Student: The target is a reverse transcriptase zinc-binding domain-containing protein from Mycena, possibly just one domain of it. Its sequence is: MPSSKFRKLTSSLPRKHSSLLFQLRSQHAPLAKHLFRLKKAPSPICQCCGLHEETVAHFLHFCPAHTHARRILRATNRLAAHTKHLLTDASILPDFFIFIQRSGRFHAVYGDFRELERPEEK

The starting antibody Fv, with heavy chain (HC) and light chain (LC) each numbered sequentially, is: VH: EVQLLESGGGLVQPGGSLRLSCAASGFTFSDYIMSWVRQAPGKGLEWVSAILSGGGTTYYADSVKGRFTISRDNSKNTLYLQMNSLRAEDTAVYYCAKQSYTYPGFDFWGQGTLVTVSS VL: DIVMTQSPDSLAVSLGERATINCKSSQSLIRPSINKDLLAWYQQKPGQPPKLLIYWASTRESGVPDRFSGSGSGTDFTLTISSLQAEDVAVYYCQQFSPSSSTFGQGTKVEIK

Computed backbone of the complex, before any changes:
Amino acid sequence: MPSSKFRKLTSSLPRKHSSLLFQLRSQHAPLAKHLFRLKKAPSPICQCCGLHEETVAHFLHFCPAHTHARRILRATNRLAAHTKHLLTDASILPDFFIFIQRSGRFHAVYGDFRELERPEEK
Amino acid sequence: EVQLLESGGGLVQPGGSLRLSCAASGFTFSDYIMSWVRQAPGKGLEWVSAILSGGGTTYYADSVKGRFTISRDNSKNTLYLQMNSLRAEDTAVYYCAKQSYTYPGFDFWGQGTLVTVSS
Amino acid sequence: DIVMTQSPDSLAVSLGERATINCKSSQSLIRPSINKDLLAWYQQKPGQPPKLLIYWASTRESGVPDRFSGSGSGTDFTLTISSLQAEDVAVYYCQQFSPSSSTFGQGTKVEIK
Repeated sequence: MPSSKFRKLTSSLPRKHSSLLFQLRSQHAPLAKHLFRLKKAPSPICQCCGLHEETVAHFLHFCPAHTHARRILRATNRLAAHTKHLLTDASILPDFFIFIQRSGRFHAVYGDFRELERPEEK
Repeated sequence: EVQLLESGGGLVQPGGSLRLSCAASGFTFSDYIMSWVRQAPGKGLEWVSAILSGGGTTYYADSVKGRFTISRDNSKNTLYLQMNSLRAEDTAVYYCAKQSYTYPGFDFWGQGTLVTVSS
Repeated sequence: DIVMTQSPDSLAVSLGERATINCKSSQSLIRPSINKDLLAWYQQKPGQPPKLLIYWASTRESGVPDRFSGSGSGTDFTLTISSLQAEDVAVYYCQQFSPSSSTFGQGTKVEIK
């Protein structure tokens, strides 16, 4: 069951955004390593780069196929280098889902991810 | 500093068995894919086997499949190669190799351990 | 299986001159999603393990001198040593890289003429 903090974080998100976020946090996102354990993919190796197991950490931080999109995300918010902040900080989520959209990685499962409204600054 | 140190090589008769070990230090061993690469005397490099970071998925060259078993103990930072049914053509220096996390290549190699299969 | 073929098998080059080593793969090594070749080059000096020189066909590993450069794409690759030095005497290997399978070229021995 999602925590009360997670439900609060995602209460205003579209369902596909909150679903993917939950899957990423729980290591159940439709990435090659997870799908391979479920016998739904032929290999745990990332098909984007061909170099390493496609874990959540690989997708978020290390896959060279997503280097350009990741640099943009990290330039926008320096805390984006940490999985904890990426998946729990409401202020990062709009830029995080732009990264998700740029990556194209989940398009086959979820289609496009629309831009989220940013928290207002004073 | 990354260090890889192989041990367990030696002289063995055909049909015999050996277990090689590779002690790793200077990096988070459990994050990396590891491989064995061998080199027969005076010959080129031949990839032998790889094991993924969690240890649950393994790959083998056709020349060793069914005879060799790669394994790892992430709590001991150690890679293993169990070699059974050894043949003369398995005579080689066996290198432990660390795969780079983000680019294609083996970025660190051990010094190797010699396996000689001879009557 | 991908076959990696190097040429020449051996090469003698005068100090300070250019050494050129060719590598051909039986299949394209381009990974389309990253538009990069899964191709590495190694140097192996006598009595030593191999050392990674070049990855992604043309990117130098940290600490590798500028005189080493890689070029080519797809199936045809070249390692160039622009000004051969005495410490460059070694055997050089190309490699098609995969975590589930890898293939090395047969090697090219470089010597001082």

Where is the site?

Tutor: It spans target loop residues P44 to E53 and C63 to A65, plus helical K33, F36, H58 and F62. Every structure and binding verdict here is a prediction from modeling, not a measurement.

Student: The first candidate changes LC CDR1: R to W at position 31 and S to K at position 33.

Tutor: Predicted affinity increases, making this the baseline. Like arginine, LC W31 lies against target Q47, C49 and G50 and hydrogen-bonds to the Q47 backbone, but it also bonds to the C48 backbone. LC K33 touches C48 without serine's hydrogen bond. The broad indole may suit this exposed backbone, though either edit could be responsible.

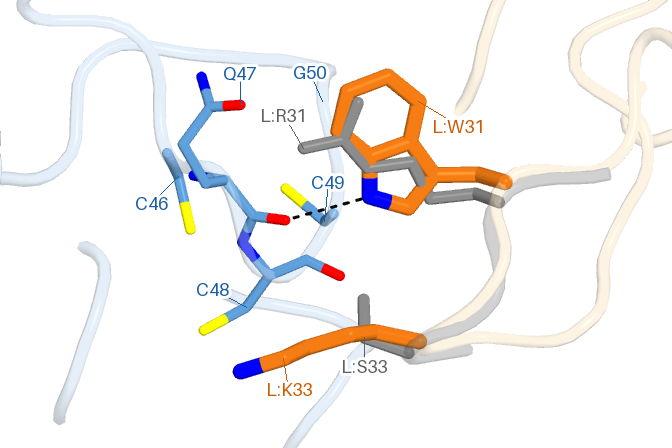
LC R to W at position 31 and S to K at position 33 beside target C46 to G50, with old side chains gray, new ones orange and the target blue. In every panel, a dashed line is a polar contact in that particular model; the text counts only contacts that most of the models share.

Student: What about HC L to N at position 52, with LC P to N at position 99?

Tutor: The pair is predicted to be strongly deleterious, with no reliable pose. HC L52 covered target P44, I45 and E53, while LC P99 met I45 and L51. Polar amides probably suit this largely greasy surface poorly.

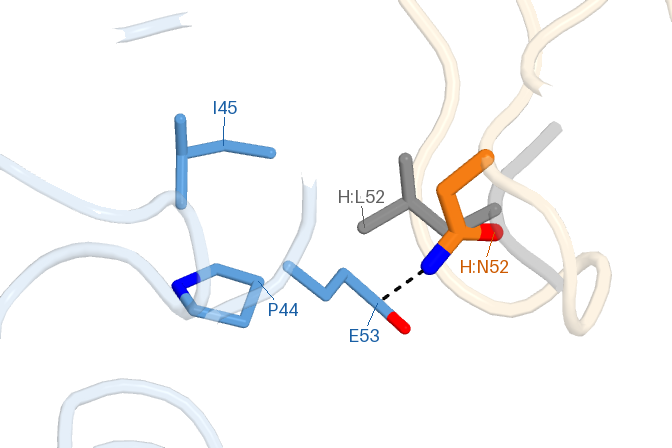
HC L to N at position 52, with target P44, I45 and E53.

Student: And LC K back to S at position 33, with LC L to F at position 38?

Tutor: That ranks worse. Serine hydrogen-bonds to the target's Q47 and C48 backbone, and phenylalanine reaches G50 and L51, which leucine only grazed. However, LC W31 loses its C48 bond, LC W56 leaves P64 and LC F97 leaves L51. The added bulk may displace its neighbors.

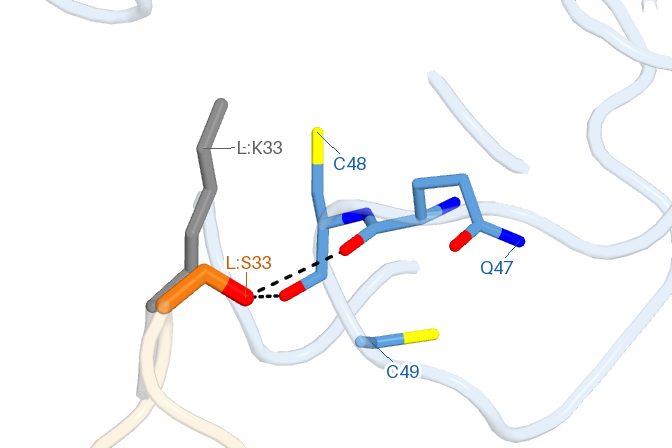
LC K to S at position 33, with target Q47, C48 and C49.

Student: Next is HC L to A at position 52, with LC W to I at position 31.

Tutor: Predicted affinity decreases. Alanine merely brushes target E53, and isoleucine keeps only C49, without tryptophan's hydrogen bonds. HC T57 and Y59 bond to E53 in place of HC S53, but apparently cannot offset the lost coverage.

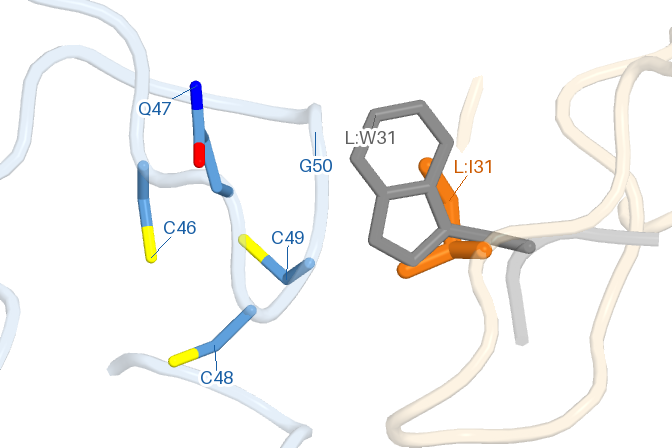
LC W to I at position 31, with target C46 to G50.

Student: Suppose the LC takes I to Y at position 34 and P to F at position 99?

Tutor: It ranks far worse, and no trustworthy pose emerges. LC I34 sat against target C49 and A65, and LC P99 against I45 and L51. Either ring might crowd the interface, and losing proline might loosen CDR3.

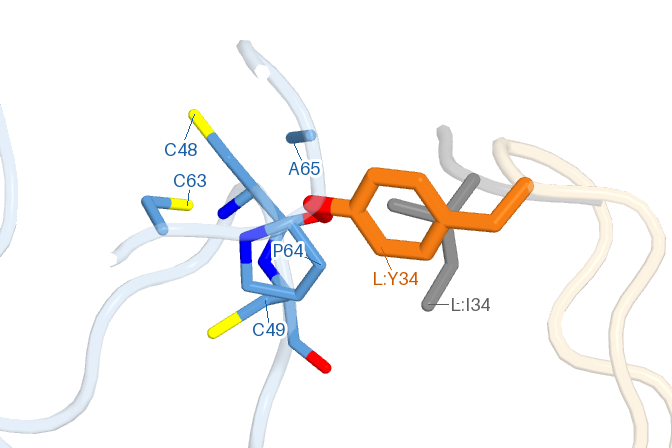
LC I to Y at position 34, with target C48, C49 and C63 to A65.

Student: How about HC T to V at position 57 and HC Y to Q at position 103?

Tutor: These are predicted to be beneficial and join the baseline. Threonine hardly reached target F36, whereas valine, with a methyl replacing the hydroxyl, rests against it. Position 103 only skims L51 either way. The hydrophobic contact is a plausible cause, but is not isolated.

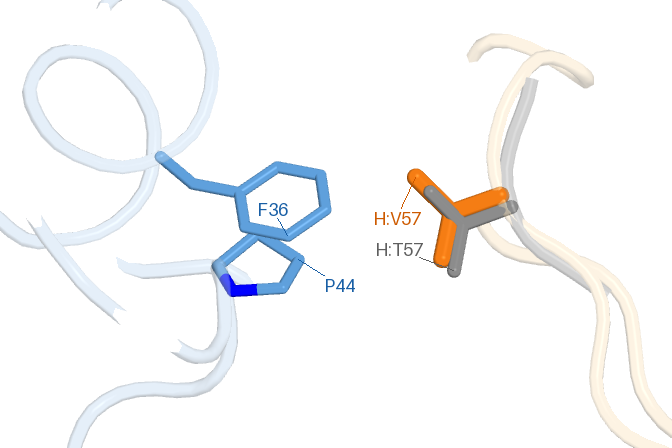
HC T to V at position 57, with target F36 and P44.

Student: Then HC Y to H at position 59, with LC F to Q at position 97?

Tutor: The candidate ranks worse. Neither new residue holds a lasting contact. Tyrosine was only marginally near target S43 to I45, but phenylalanine leaned on L51, which LC P99 now also loses. Uncovering that leucine probably costs.

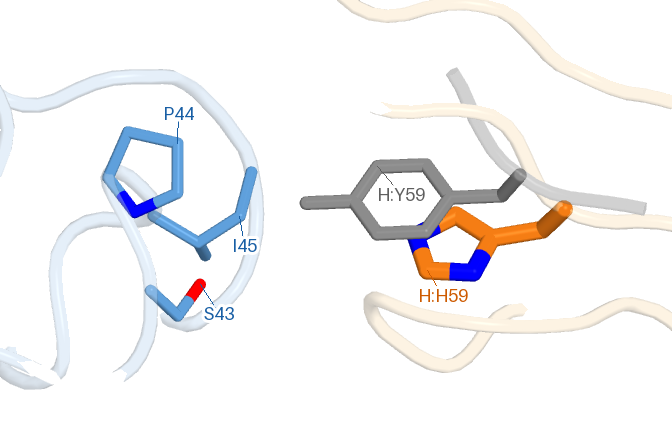
HC Y to H at position 59, with target S43, P44 and I45.

Student: What of HC L to R at position 52 and HC Y to V at position 101?

Tutor: Predicted affinity drops sharply, and the pose becomes uncertain. Arginine brings charge toward target P44 and I45, while valine may be too short to span H52 and F62 as tyrosine did.

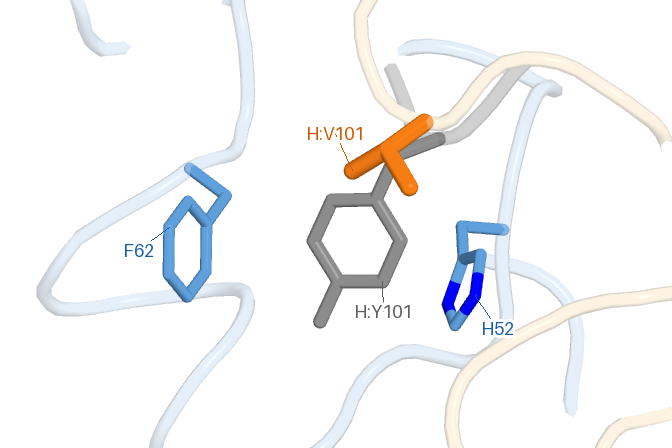
HC Y to V at position 101, laid onto the earlier design's pose, with target H52 and F62.

Student: Now HC S to K at position 53, with LC W to F at position 56.

Tutor: This ranks much worse. Lysine keeps the backbone bond to target E53 but loses serine's side-chain bond, and target K33 nearby might repel it. Phenylalanine meets L51 instead of tryptophan's partner, P64. The contacts don't fully explain so large a drop.

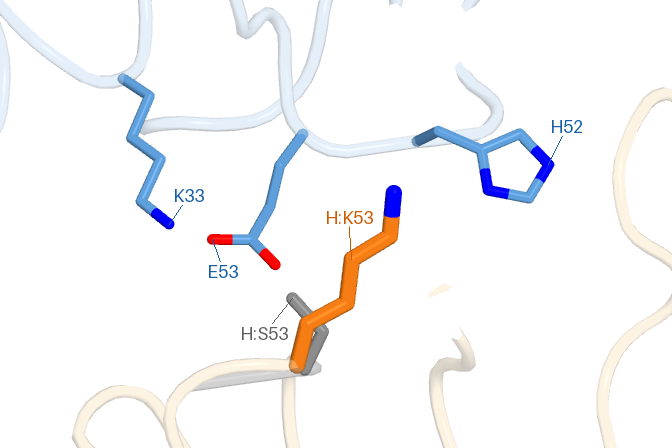
HC S to K at position 53, with target K33, H52 and E53.

Student: And HC V back to T at position 57, with LC F to I at position 97?

Tutor: The prediction is deleterious. Threonine all but releases target F36, and isoleucine fails to hold L51, suggesting that being hydrophobic is not enough at LC 97 without phenylalanine's reach.

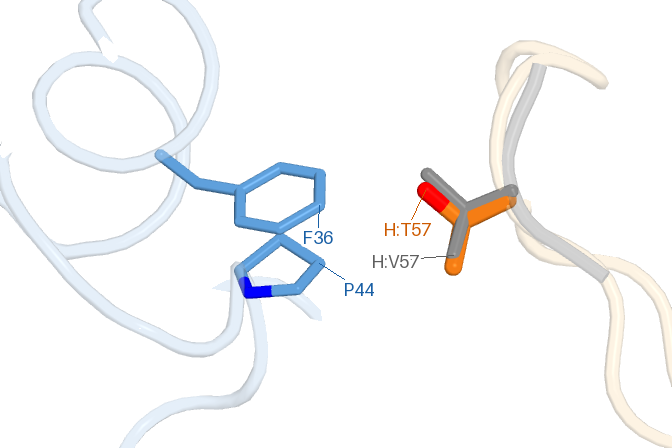
HC V to T at position 57, with target F36 and P44.

Student: What about HC Y to H at position 101, with LC I to Y at position 34?

Tutor: That is predicted to be neutral, so the baseline stays. Histidine keeps target H52 and F62 and adds a hydrogen bond to H58, while tyrosine adds P64. But HC L52 loses I45 and HC V57 loses F36, perhaps cancelling the gains. Since LC Y34 fits here, suspicion for the earlier lost pose shifts toward LC F99.

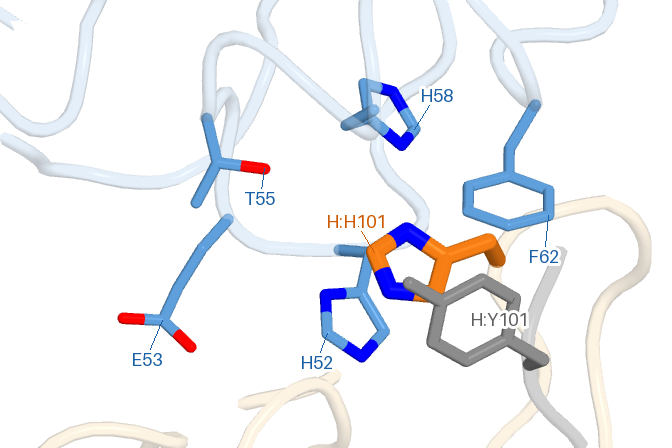
HC Y to H at position 101, with target H52, E53, H58 and F62.

Student: Then LC I to F at position 34 and LC P to Y at position 99?

Tutor: Predicted affinity falls. Phenylalanine also adds target P64, but tyrosine keeps only I45, giving up proline's G50 and L51. Compact proline seems the closer fit.

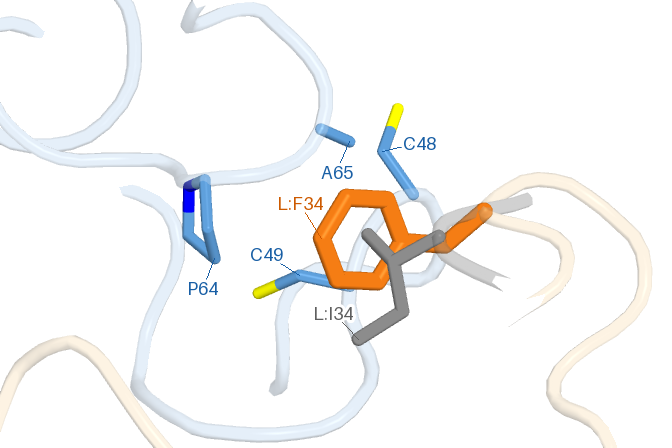
LC I to F at position 34, with target C48, C49, P64 and A65.

Student: How do HC I to L at position 33 and HC T to K at position 102 fare?

Tutor: They rank worse. Leucine loses isoleucine's contact with target H52, and lysine hardly touches F62, where threonine sat snugly. Branching near the backbone may help at both positions.

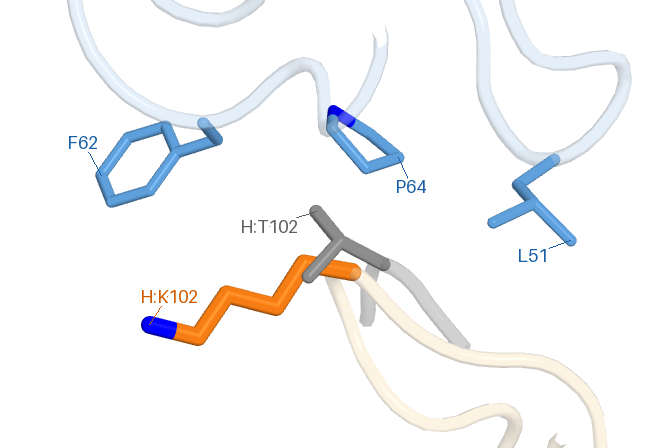
HC T to K at position 102, with target L51, F62 and P64.

Student: And HC L to Y at position 52, with HC Y to Q at position 101?

Tutor: Predicted affinity increases, and both edits are kept. Tyrosine covers target P44, I45 and E53 as leucine did. Glutamine retains H52 and F62 and hydrogen-bonds to H58. HC I33 takes over HC D31's backbone bond to H52, and HC S53 gains a bond to target K33. Histidine also reached H58 in a neutral candidate, so that bond alone may not explain the gain.

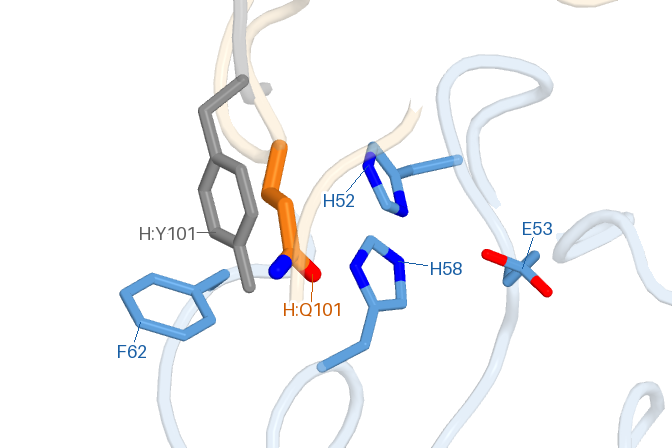
HC Y to Q at position 101, with target H52, E53, H58 and F62.

Student: Which design is best overall?

Tutor: This last one, which ranks far better than the start and has a confidently predicted interface. It carries LC W31 and K33, and HC Y52, V57, Q101 and Q103: VH: EVQLLESGGGLVQPGGSLRLSCAASGFTFSDYIMSWVRQAPGKGLEWVSAIYSGGGVTYYADSVKGRFTISRDNSKNTLYLQMNSLRAEDTAVYYCAKQSQTQPGFDFWGQGTLVTVSS VL: DIVMTQSPDSLAVSLGERATINCKSSQSLIWPKINKDLLAWYQQKPGQPPKLLIYWASTRESGVPDRFSGSGSGTDFTLTISSLQAEDVAVYYCQQFSPSSSTFGQGTKVEIK

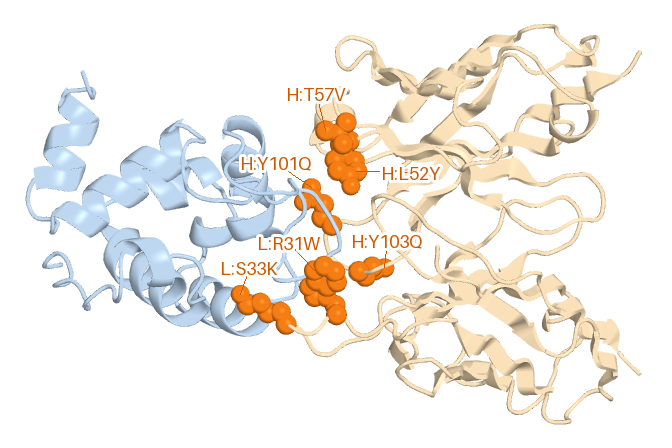
The final complex, target pale blue and binder pale orange, with side chains that differ from the start as orange spheres.

Student: So what does this target want?

Tutor: With the caution that every edit came paired, the predictions favor broad nonpolar coverage with well-placed hydrogen bonds. On the LC, that means tryptophan at 31 over target Q47 to G50, tryptophan at 56 against P64, and phenylalanine at 97 and proline at 99 around L51.

On the HC, they favor isoleucine at 33 against target H52, tyrosine or leucine at 52 over P44 and I45, serine at 53 for E53, valine at 57 against F36, glutamine at 101 reaching H58, and threonine at 102 against F62.

They argue against small or charged residues at HC 52, lysine at HC 53 or 102, replacing LC P99, and gaining a contact at the expense of those nearby.